# Editing a minibinder against a DUF4760 domain-containing protein

Our target is a DUF4760 domain-containing protein, possibly one domain of it: MSWDSVSYWIEHHPGLASWVQAVGSIAAIMAAIWIASRDSRMRRIAEAESEKNAVIRAEAVVKEAALRVRLAIDVHEGLTPPQKEMISTGLNQSLQHLTEVISSNGVKSVVYTQLFLTRVAVEDVALLVSAITPEDSWSEYSLQSVQKRLDGIESAHSALVAMH

Our starting point is a helical minibinder of 81 residues: MDYRNMSIADMIILKMMFKLRRVQKKFYKKGNPEAADSLSDFFAKLMVPVFAVEDEDELEKAAKKADKEFDEKIAELEKKR

Structure prediction before any mutation:
Amino acid sequence: MSWDSVSYWIEHHPGLASWVQAVGSIAAIMAAIWIASRDSRMRRIAEAESEKNAVIRAEAVVKEAALRVRLAIDVHEGLTPPQKEMISTGLNQSLQHLTEVISSNGVKSVVYTQLFLTRVAVEDVALLVSAITPEDSWSEYSLQSVQKRLDGIESAHSALVAMH
Amino acid sequence: MDYRNMSIADMIILKMMFKLRRVQKKFYKKGNPEAADSLSDFFAKLMVPVFAVEDEDELEKAAKKADKEFDEKIAELEKKR
Repeated sequence: MSWDSVSYWIEHHPGLASWVQAVGSIAAIMAAIWIASRDSRMRRIAEAESEKNAVIRAEAVVKEAALRVRLAIDVHEGLTPPQKEMISTGLNQSLQHLTEVISSNGVKSVVYTQLFLTRVAVEDVALLVSAITPEDSWSEYSLQSVQKRLDGIESAHSALVAMH
Repeated sequence: MDYRNMSIADMIILKMMFKLRRVQKKFYKKGNPEAADSLSDFFAKLMVPVFAVEDEDELEKAAKKADKEFDEKIAELEKKR
């Protein structure tokens, strides 16, 4: 029972779960601070160039997130322990890259929104993947849920492309 | 991570993120992934207008309002169980 296994692990590692939550949430705060501080009117031309570069980086990392979530969908049947590890590692790398771009210079609120929504979606998928036992196929519901997350990430990517 | 410029709005958003994942884990533990997904969908939709706010004072108000609505949604979803 995949949910029982996840519940047992969470109940017996409370310190680790708290630490992971604290680290993830600190990144969200830092990104929000960036949005609030960039309304300075001081260097408009330099900011415009920095903002273009931030959009390009955001587009790339959101596209990466879409590819990694799509990979999870493509191999969902009969996830072996090595395949589950590969998928989880890729999703966690994507989360790390999203956090780095969120923290970078030139991220305006409209770009931050797309990165944040992508990060929420990728984190949702990572949580779901971690809950599935190695030998189980994804339920029809779980597959639809992950597909919905991918659709949202692809919408975020399209929004970023439109900002060029 | 650097906290030097953390605002009250940022602290509220952080608390909401912690709350989201904590409550989602509870719903997964109870075998209710639908509620976990519904809460995340609601959170994402709730936060879009918050991130559009550029004024610091209005951002704080928007974050507080969003946090209240988020708590109400959690209570709604928990009541159905």

The site lies on the target's helices. At one end is a largely hydrophobic patch made of Tyr112, Phe116, Leu117 and Val120. In the middle sit the acidic Glu123 and Asp124, with Leu127 close by, and at the other end we find Tyr141, Ser145 and the basic pair Lys148 and Arg149. The binder covers this surface mainly with its first two helices.

Every structure we discuss is a computer model, and every effect on binding is computed from such models rather than measured. We build each mutant on the best design so far, which we call the working design, and compare it with that design.

## Asp10Asn

We begin in the binder's first helix, where Asp10 has no steady contact with the target. Asparagine keeps its shape and removes its charge.

With Asp10Asn in place, the binder is predicted to bind the target better. Asn10 only grazes the target's Met30, and the binder settles into a shifted position. Shedding a charge near a hydrophobic side chain may help, but so faint a contact hardly explains the gain. This mutant becomes the working design.

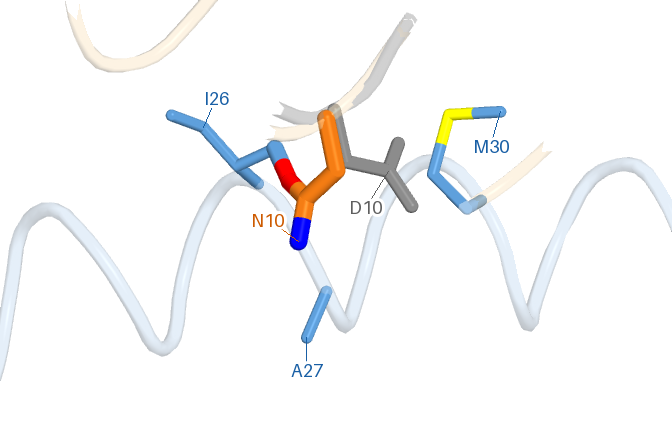
Asp10Asn near the target's Ile26, Ala27 and Met30, with the old side chain in gray, the new one in orange and target residues in blue. The close-ups each come from a single predicted structure, whose polar contacts are dashed; the text goes by what most predictions agree on, which may be fewer bonds.

## Met1Ser/Phe18Met/Arg21Leu

In the working design, the binder's Met1, at the chain's tip, and Phe18, in the first helix, have no lasting hold on the target. Arg21, also in the first helix, forms salt bridges with the target's Glu123 and Asp124, lies against Glu123 and hydrogen-bonds to the backbone of Val120.

Think of this trio as a large downgrade to predicted binding. The mutant cannot be placed reliably on the target, so we have no new contacts to read. We might suspect the lost arginine, but three simultaneous edits leave the cause open.

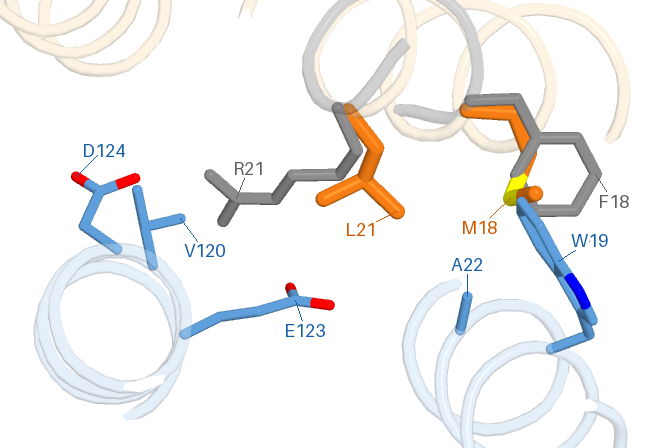
Arg21Leu and Phe18Met, shown with the target's Trp19, Ala22, Val120, Glu123 and Asp124.

## Arg21Leu

Now we take Arg21Leu alone, putting a hydrophobic branch where the binder's arginine meets the target's two acids.

Predicted binding under Arg21Leu is severely impaired, and again no dependable bound arrangement emerges. This edit is therefore enough to account for the previous result. Leucine offers neither charge nor side-chain hydrogen bonds, so it probably leaves Glu123 and Asp124 covered without a partner.

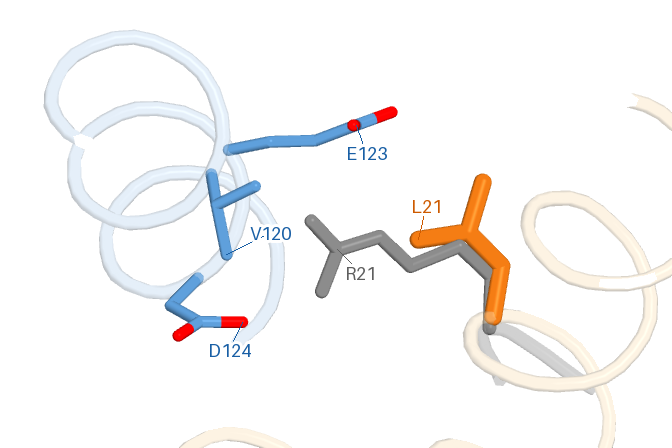
Arg21Leu opposite the target's Val120, Glu123 and Asp124.

## Asn10Phe/Arg21Lys/Val48Leu

Here the binder's Arg21 becomes lysine, which keeps a positive charge facing the acids. Asn10, which brushes the target's Met30, turns aromatic. Val48, resting on the target's Thr113 and Leu117 from the second helix, grows into leucine.

With these edits in place, the binder is expected to bind far worse. Its position on the target becomes uncertain, and this mutant alone cannot tell us which edit is responsible.

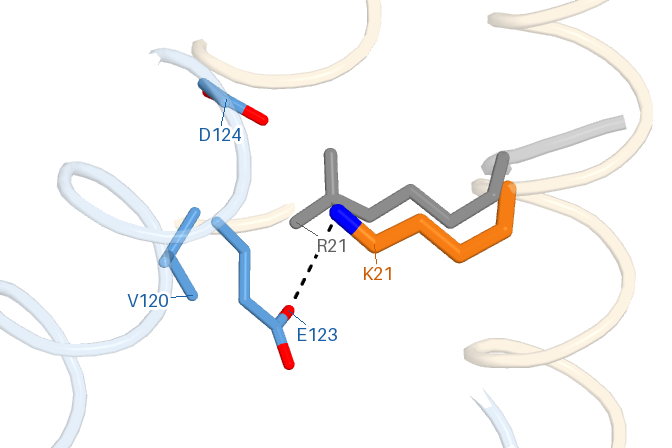
Arg21Lys with the target's Val120, Glu123 and Asp124.

## Arg21Lys

On its own, Arg21Lys asks whether another cation can take over the salt bridges to the target's Glu123 and Asp124 and the hydrogen bond to Val120.

Think of Arg21Lys as a steep downgrade in the prediction, with no convincing complex left. Charge alone appears insufficient. Arginine's flat guanidinium group donates hydrogen bonds across a broad edge, while lysine ends in one compact amine. The likely requirement is a group that can serve both acids and the backbone at once, which would explain leucine's result too.

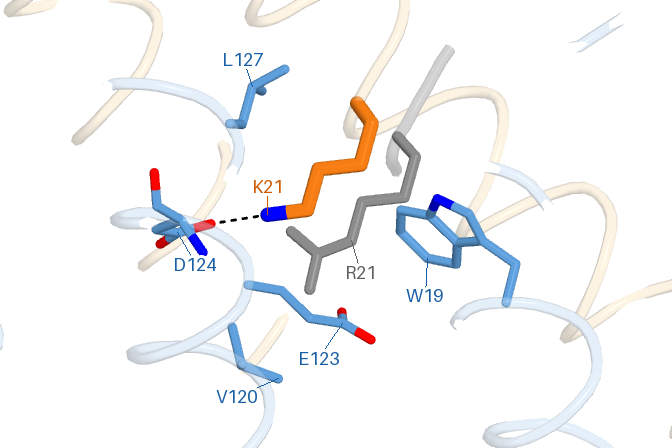
Arg21Lys among the target's Trp19, Val120, Glu123, Asp124 and Leu127.

## Asn10Asp/Arg21Leu/Tyr28Leu

This mutant restores the binder's original Asp10 near the target's Met30 and puts leucine in place of the salt-bridging Arg21. It also trims Tyr28, which reaches from the first helix to the target's Leu127 and Leu128.

Modelled binding under this combination is badly impaired, and the binder finds no settled place. Since Arg21Leu does that by itself, we learn little about Tyr28Leu.

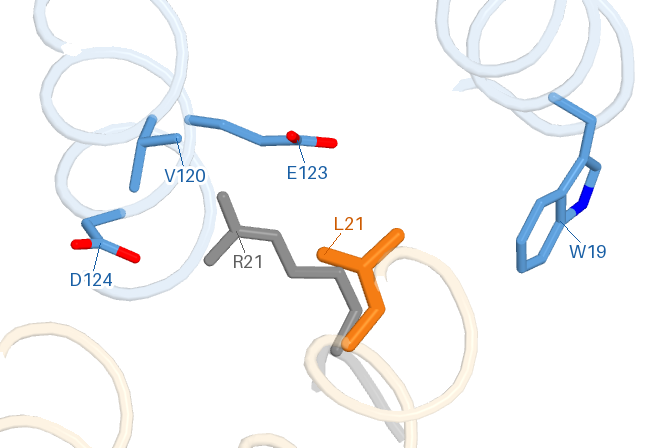
Arg21Leu beside the target's Trp19, Val120, Glu123 and Asp124.

## Gln24Tyr

One helical turn beyond Arg21, the binder's Gln24 hydrogen-bonds to the target's Asp124 and leans on Leu127. Tyrosine brings a ring and a hydroxyl to that spot.

With Gln24Tyr in place, the binder is predicted to bind much worse. We get no trustworthy picture of the complex. Although tyrosine can donate a hydrogen bond, its rigid ring may crowd the interface and hold the hydroxyl away from Asp124, where the slimmer, more flexible glutamine fits.

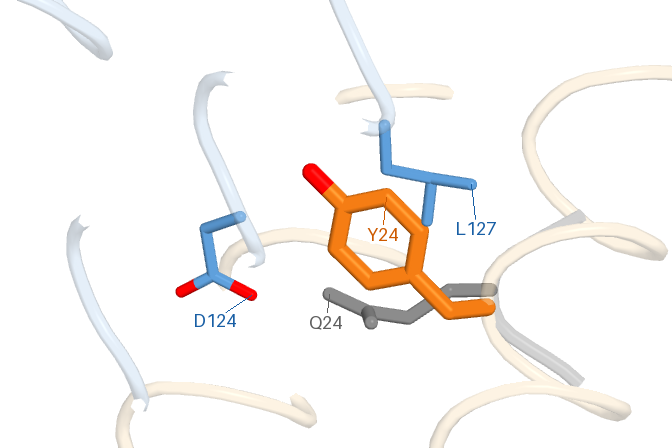
Gln24Tyr next to the target's Asp124 and Leu127.

## Asp37Arg/Glu56Gln

In the binder's second helix, Asp37 hydrogen-bonds to the target's Ser145 and pairs with Arg149. We reverse its charge and also neutralize Glu56, a third-helix residue with no regular target contact.

Think of this pair as a major downgrade to expected binding. The model can no longer say where the binder sits. An arginine facing the target's Arg149 would turn attraction into repulsion, which is a reasonable explanation, though the two edits are not separated. Asp10Asn remains the only edit we carry.

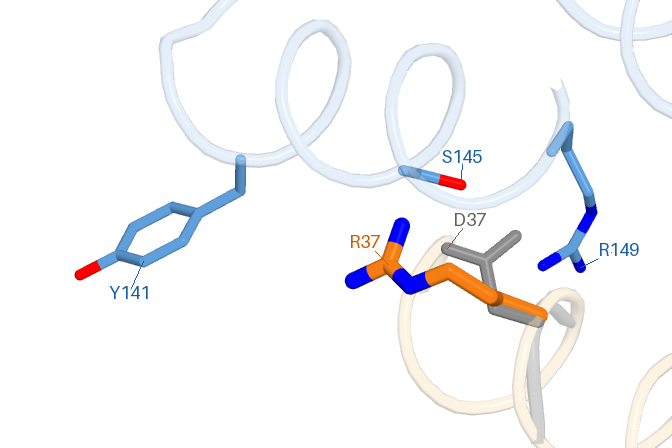
Asp37Arg with the target's Tyr141, Ser145 and Arg149.

## Glu34Lys/Asp37Phe

This time the binder's Asp37, partner to the target's Ser145 and Arg149, becomes phenylalanine. A turn earlier, Glu34, which has no steady contact in the working design, becomes lysine.

Predicted binding under Glu34Lys/Asp37Phe is greatly improved. The binder shifts, and Phe37 nestles among the target's Leu128, Tyr141, Ser142, Ser145 and Arg149, with a backbone hydrogen bond to Arg149. Lys34 lies along Tyr141.

So a salt bridge can be worth giving up. These target residues seem to form a pocket that a broad ring fills better than a small acid does, and aromatic faces generally sit well against arginine. Still, the gain belongs to the pair, and both edits enter the working design.

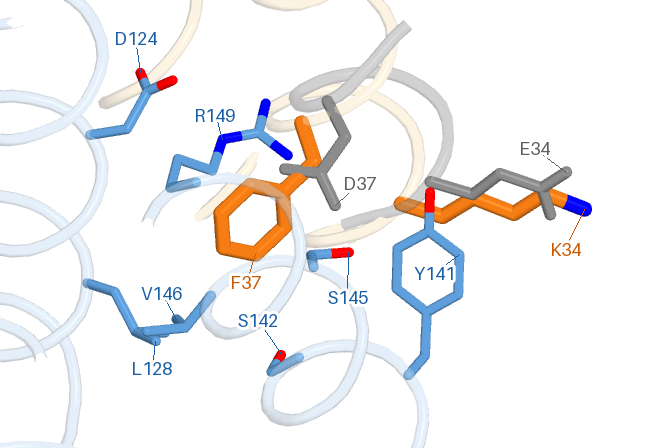
Asp37Phe and Glu34Lys, with target residues including Leu128, Tyr141, Ser142, Ser145 and Arg149.

## Tyr28Leu/Pro33Val

The binder's Tyr28 now covers the target's Leu127, Leu128 and Ala131. Pro33, early in the second helix, just skims Tyr141 and Ser142. Both become aliphatic branches.

With Tyr28Leu/Pro33Val in place, the binder plausibly binds about the same, going by the prediction. Leu28 keeps Leu127 and Ala131, while Val33 takes up Leu128 and touches Tyr141. Phe37 gives up Tyr141 and Ser142 for Asp124, and the binder's Ser40 gains a hydrogen bond to Arg149. The gains and losses appear to cancel, and we keep the working design as it is.

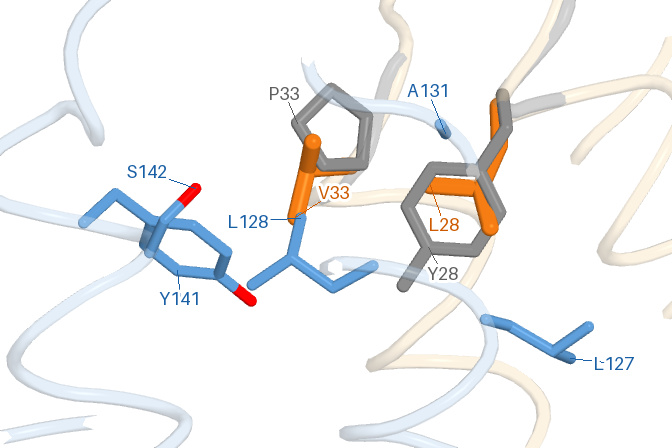
Tyr28Leu and Pro33Val near the target's Leu127, Leu128, Ala131, Tyr141 and Ser142.

## Pro33Lys/Phe37Leu/Asp41Ser

These edits run along the binder's second helix. Pro33 lightly touches the target's Tyr141 and Ser142, Phe37 occupies the adjoining pocket, and Asp41 forms salt bridges with Lys148 and Arg149.

Think of this set as a large predicted downgrade. No reliable binding position survives. Leucine may underfill the pocket, serine cannot form salt bridges, and lysine adds a positive charge toward the basic end of the site. Any of these could contribute.

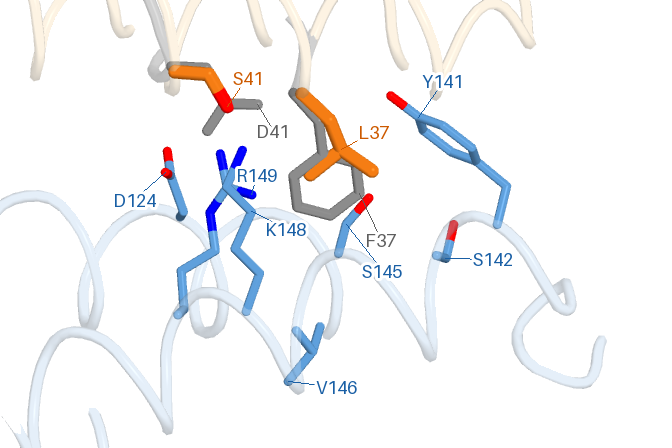
Phe37Leu and Asp41Ser, with target residues including Tyr141, Ser145, Lys148 and Arg149.

## Arg4Met/Met17Trp/Gln24Tyr

Back in the binder's first helix, Arg4 makes no consistent contact, Met17 rests on the target's Phe116, and Gln24 engages Asp124 and Leu127.

Computed binding under these edits is heavily impaired, and the complex is too uncertain to inspect. Gln24Tyr had that effect alone on the earlier working design, so it is our first suspect. Tryptophan might also crowd Phe116, but we cannot tell.

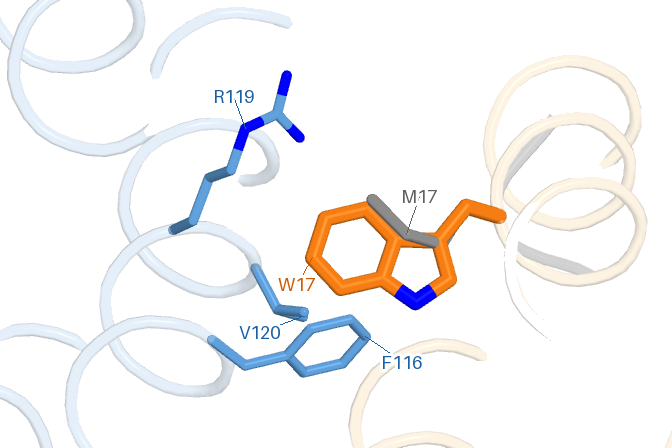
Met17Trp by the target's Phe116, Arg119 and Val120.

## Arg21Leu with Lys34 and Phe37 present

We return to Arg21Leu in a binder that now carries Lys34 and Phe37. Its Arg21 still ties together the target's Val120, Glu123 and Asp124.

With leucine there, the binder is predicted to bind far worse, with no well-defined place on the target. The added contacts of the second helix apparently cannot replace this polar anchor.

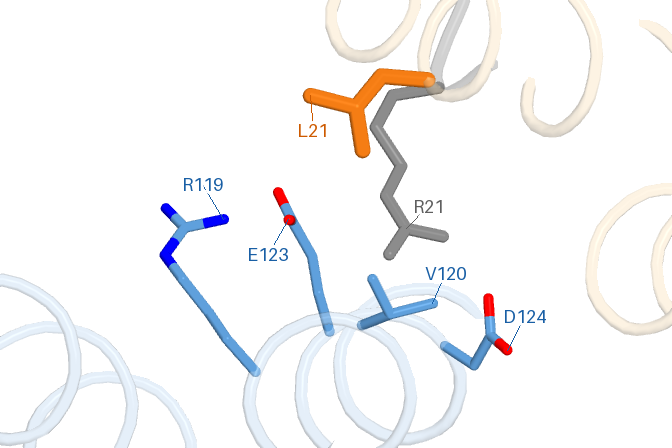
Arg21Leu with the target's Arg119, Val120, Glu123 and Asp124.

## Ser40Val/Ala44Glu

The binder's Ser40 hydrogen-bonds to the target's Asp124 from the second helix. A turn later, Ala44 has only a glancing contact with Leu117.

Think of Ser40Val/Ala44Glu as a sharp downgrade to modelled binding. Val40 presses against Asp124 and Arg149 without the hydrogen bond, and Glu44 sets a charge against hydrophobic Leu117. The binder moves, and its Tyr28 and Phe37 pick up contacts with Asp124. Meanwhile Arg21 loses its bond to Val120, its snug fit against Glu123 and its salt bridge to Asp124. We can infer that the pair disturbs the anchor without editing it, though we cannot divide the blame.

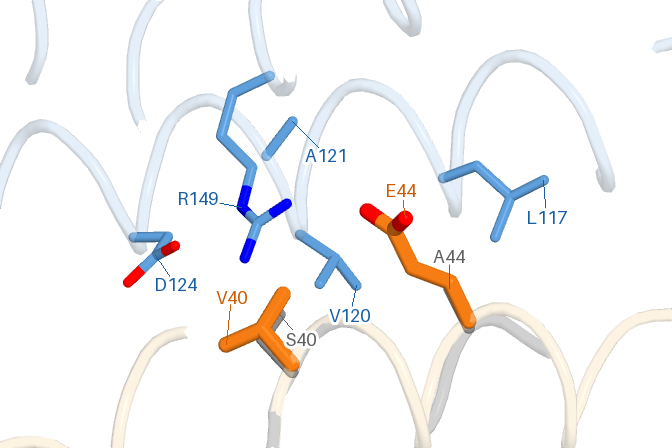
Ser40Val and Ala44Glu among the target's Leu117, Val120, Ala121, Asp124 and Arg149.

## Ile13Phe/Phe37Ile/Asp41Glu

The binder's Ile13, in the first helix, touches the target's Phe116 and here gains a ring. Phe37 trades its ring for isoleucine in the pocket by Tyr141, and Asp41 lengthens while keeping the charge that pairs with Lys148 and Arg149.

Expected binding under this trio is strongly impaired, and the binder's placement is unresolved. The missing ring at position 37 is a feature shared with the Phe37Leu mutant, but both mutants carry other edits.

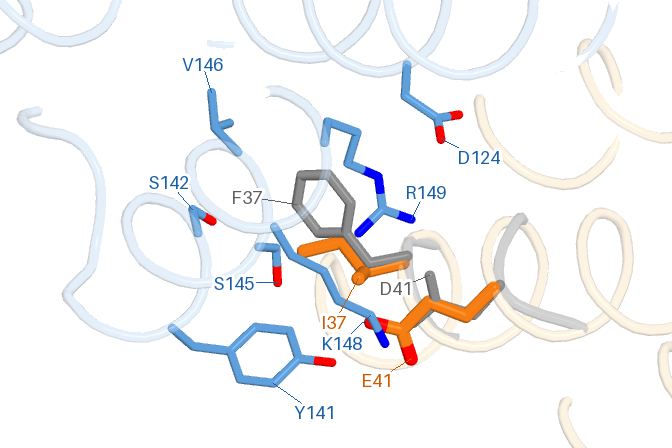
Phe37Ile and Asp41Glu, with target residues including Tyr141, Ser145, Lys148 and Arg149.

## Phe37Val

Now we change position 37 alone. Valine replaces the binder's ring where it meets the target's Leu128, Tyr141, Ser142, Ser145 and Arg149.

With Phe37Val in place, the binder is predicted to bind much worse. Val37 still reaches Tyr141 and Ser145, but loses Leu128, Ser142 and Arg149. Here we can say that Phe37 itself matters in this design. Being hydrophobic seems insufficient without the ring's reach and flat shape, a reading that also fits the leucine and isoleucine mutants.

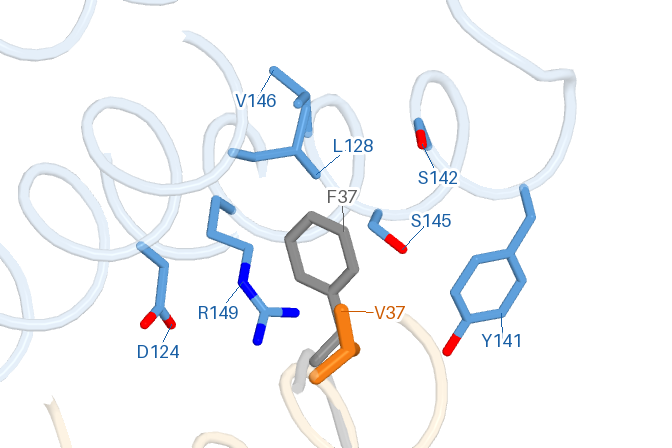
Phe37Val, with target residues including Leu128, Tyr141, Ser142, Ser145 and Arg149.

## Ala44Ser/Pro49Gly/Val53Ile

The binder's Ala44, in faint contact with the target's Leu117, gains a hydroxyl. Pro49 in the second helix and Val53 in the following loop have no steady target contacts.

Think of these edits as an upgrade to predicted binding. Ser44 brushes Leu117 and Val120, Gly49 and Ile53 still make no steady contact, and the binder's Phe51 loses a backbone hydrogen bond with the target's Ser109. The contacts do not explain the gain. Removing a proline may let the helix relax, but that is conjecture. All three edits join the working design.

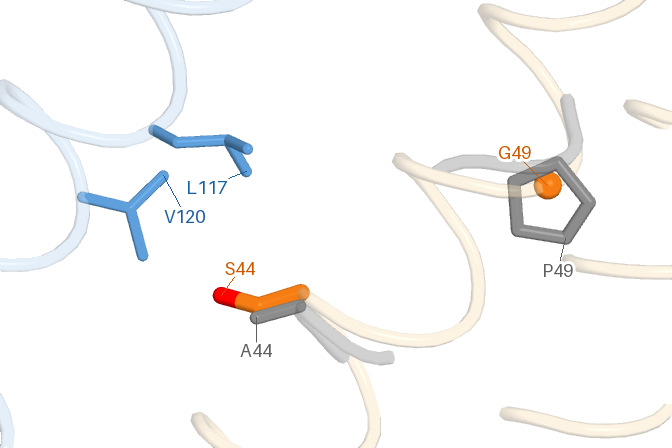
Ala44Ser and Pro49Gly, shown with the target's Leu117 and Val120.

## Arg21Leu with Ser44, Gly49 and Ile53 present

In this updated binder, Arg21 retains its salt bridges to the target's Glu123 and Asp124 and its hydrogen bond to Val120. We again substitute leucine.

Predicted binding under Arg21Leu is drastically impaired, and no credible complex forms in the model. The dependence on arginine holds in every background where we test it, so Arg21 stays.

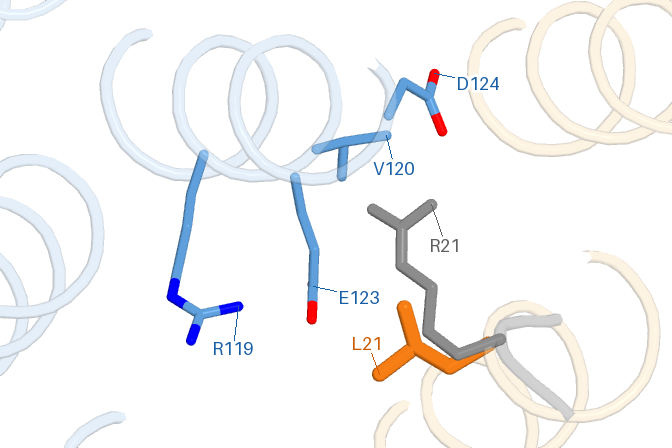
Arg21Leu facing the target's Arg119, Val120, Glu123 and Asp124.

## The final design and what the target wants

Our best design carries Asp10Asn/Glu34Lys/Asp37Phe/Ala44Ser/Pro49Gly/Val53Ile. It is predicted to bind far better than the starting design, and its interface is modelled with confidence.

Its sequence is: MDYRNMSIANMIILKMMFKLRRVQKKFYKKGNPKAAFSLSDFFSKLMVGVFAIEDEDELEKAAKKADKEFDEKIAELEKKR

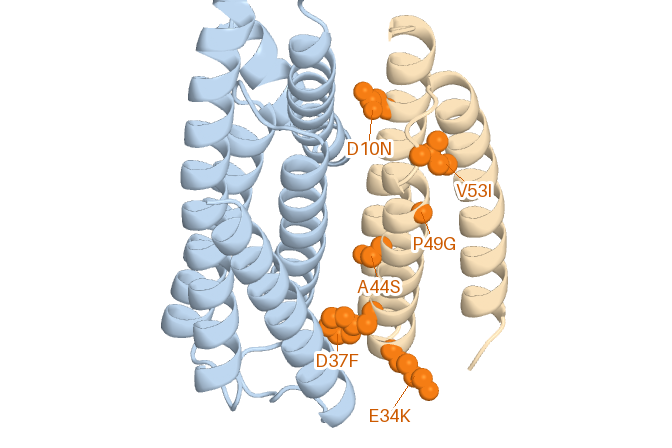
The final complex, with the target in pale blue, the binder in pale orange and side chains that differ from the start as orange spheres.

At the target's acidic center, the predictions favor arginine at binder position 21, where neither leucine nor lysine substitutes. They favor keeping slim hydrogen-bond donors around Asp124, as the binder's Gln24 and Ser40 provide. In the pocket between the target's Leu128, Tyr141 and Arg149, they favor phenylalanine at position 37, with Lys34 alongside and the acidic Asp41 meeting the target's Lys148 and Arg149.

The rest of the modelled interface is mostly hydrophobic. The binder's Ile13, Met17, Phe43, Met47 and Phe51 surround the target's Phe116, Val48 meets Leu117, and Lys25 and Tyr28 cover Leu127, although none of these is tested alone. Position 28 accepts leucine when paired with Val33.

The predictions argue against replacing Arg21, putting tyrosine at position 24 or shrinking Phe37. With less certainty, since these edits come in combinations, they also discourage a positive charge at position 37, losing the hydroxyl at 40 and placing a large, charged side chain at 44.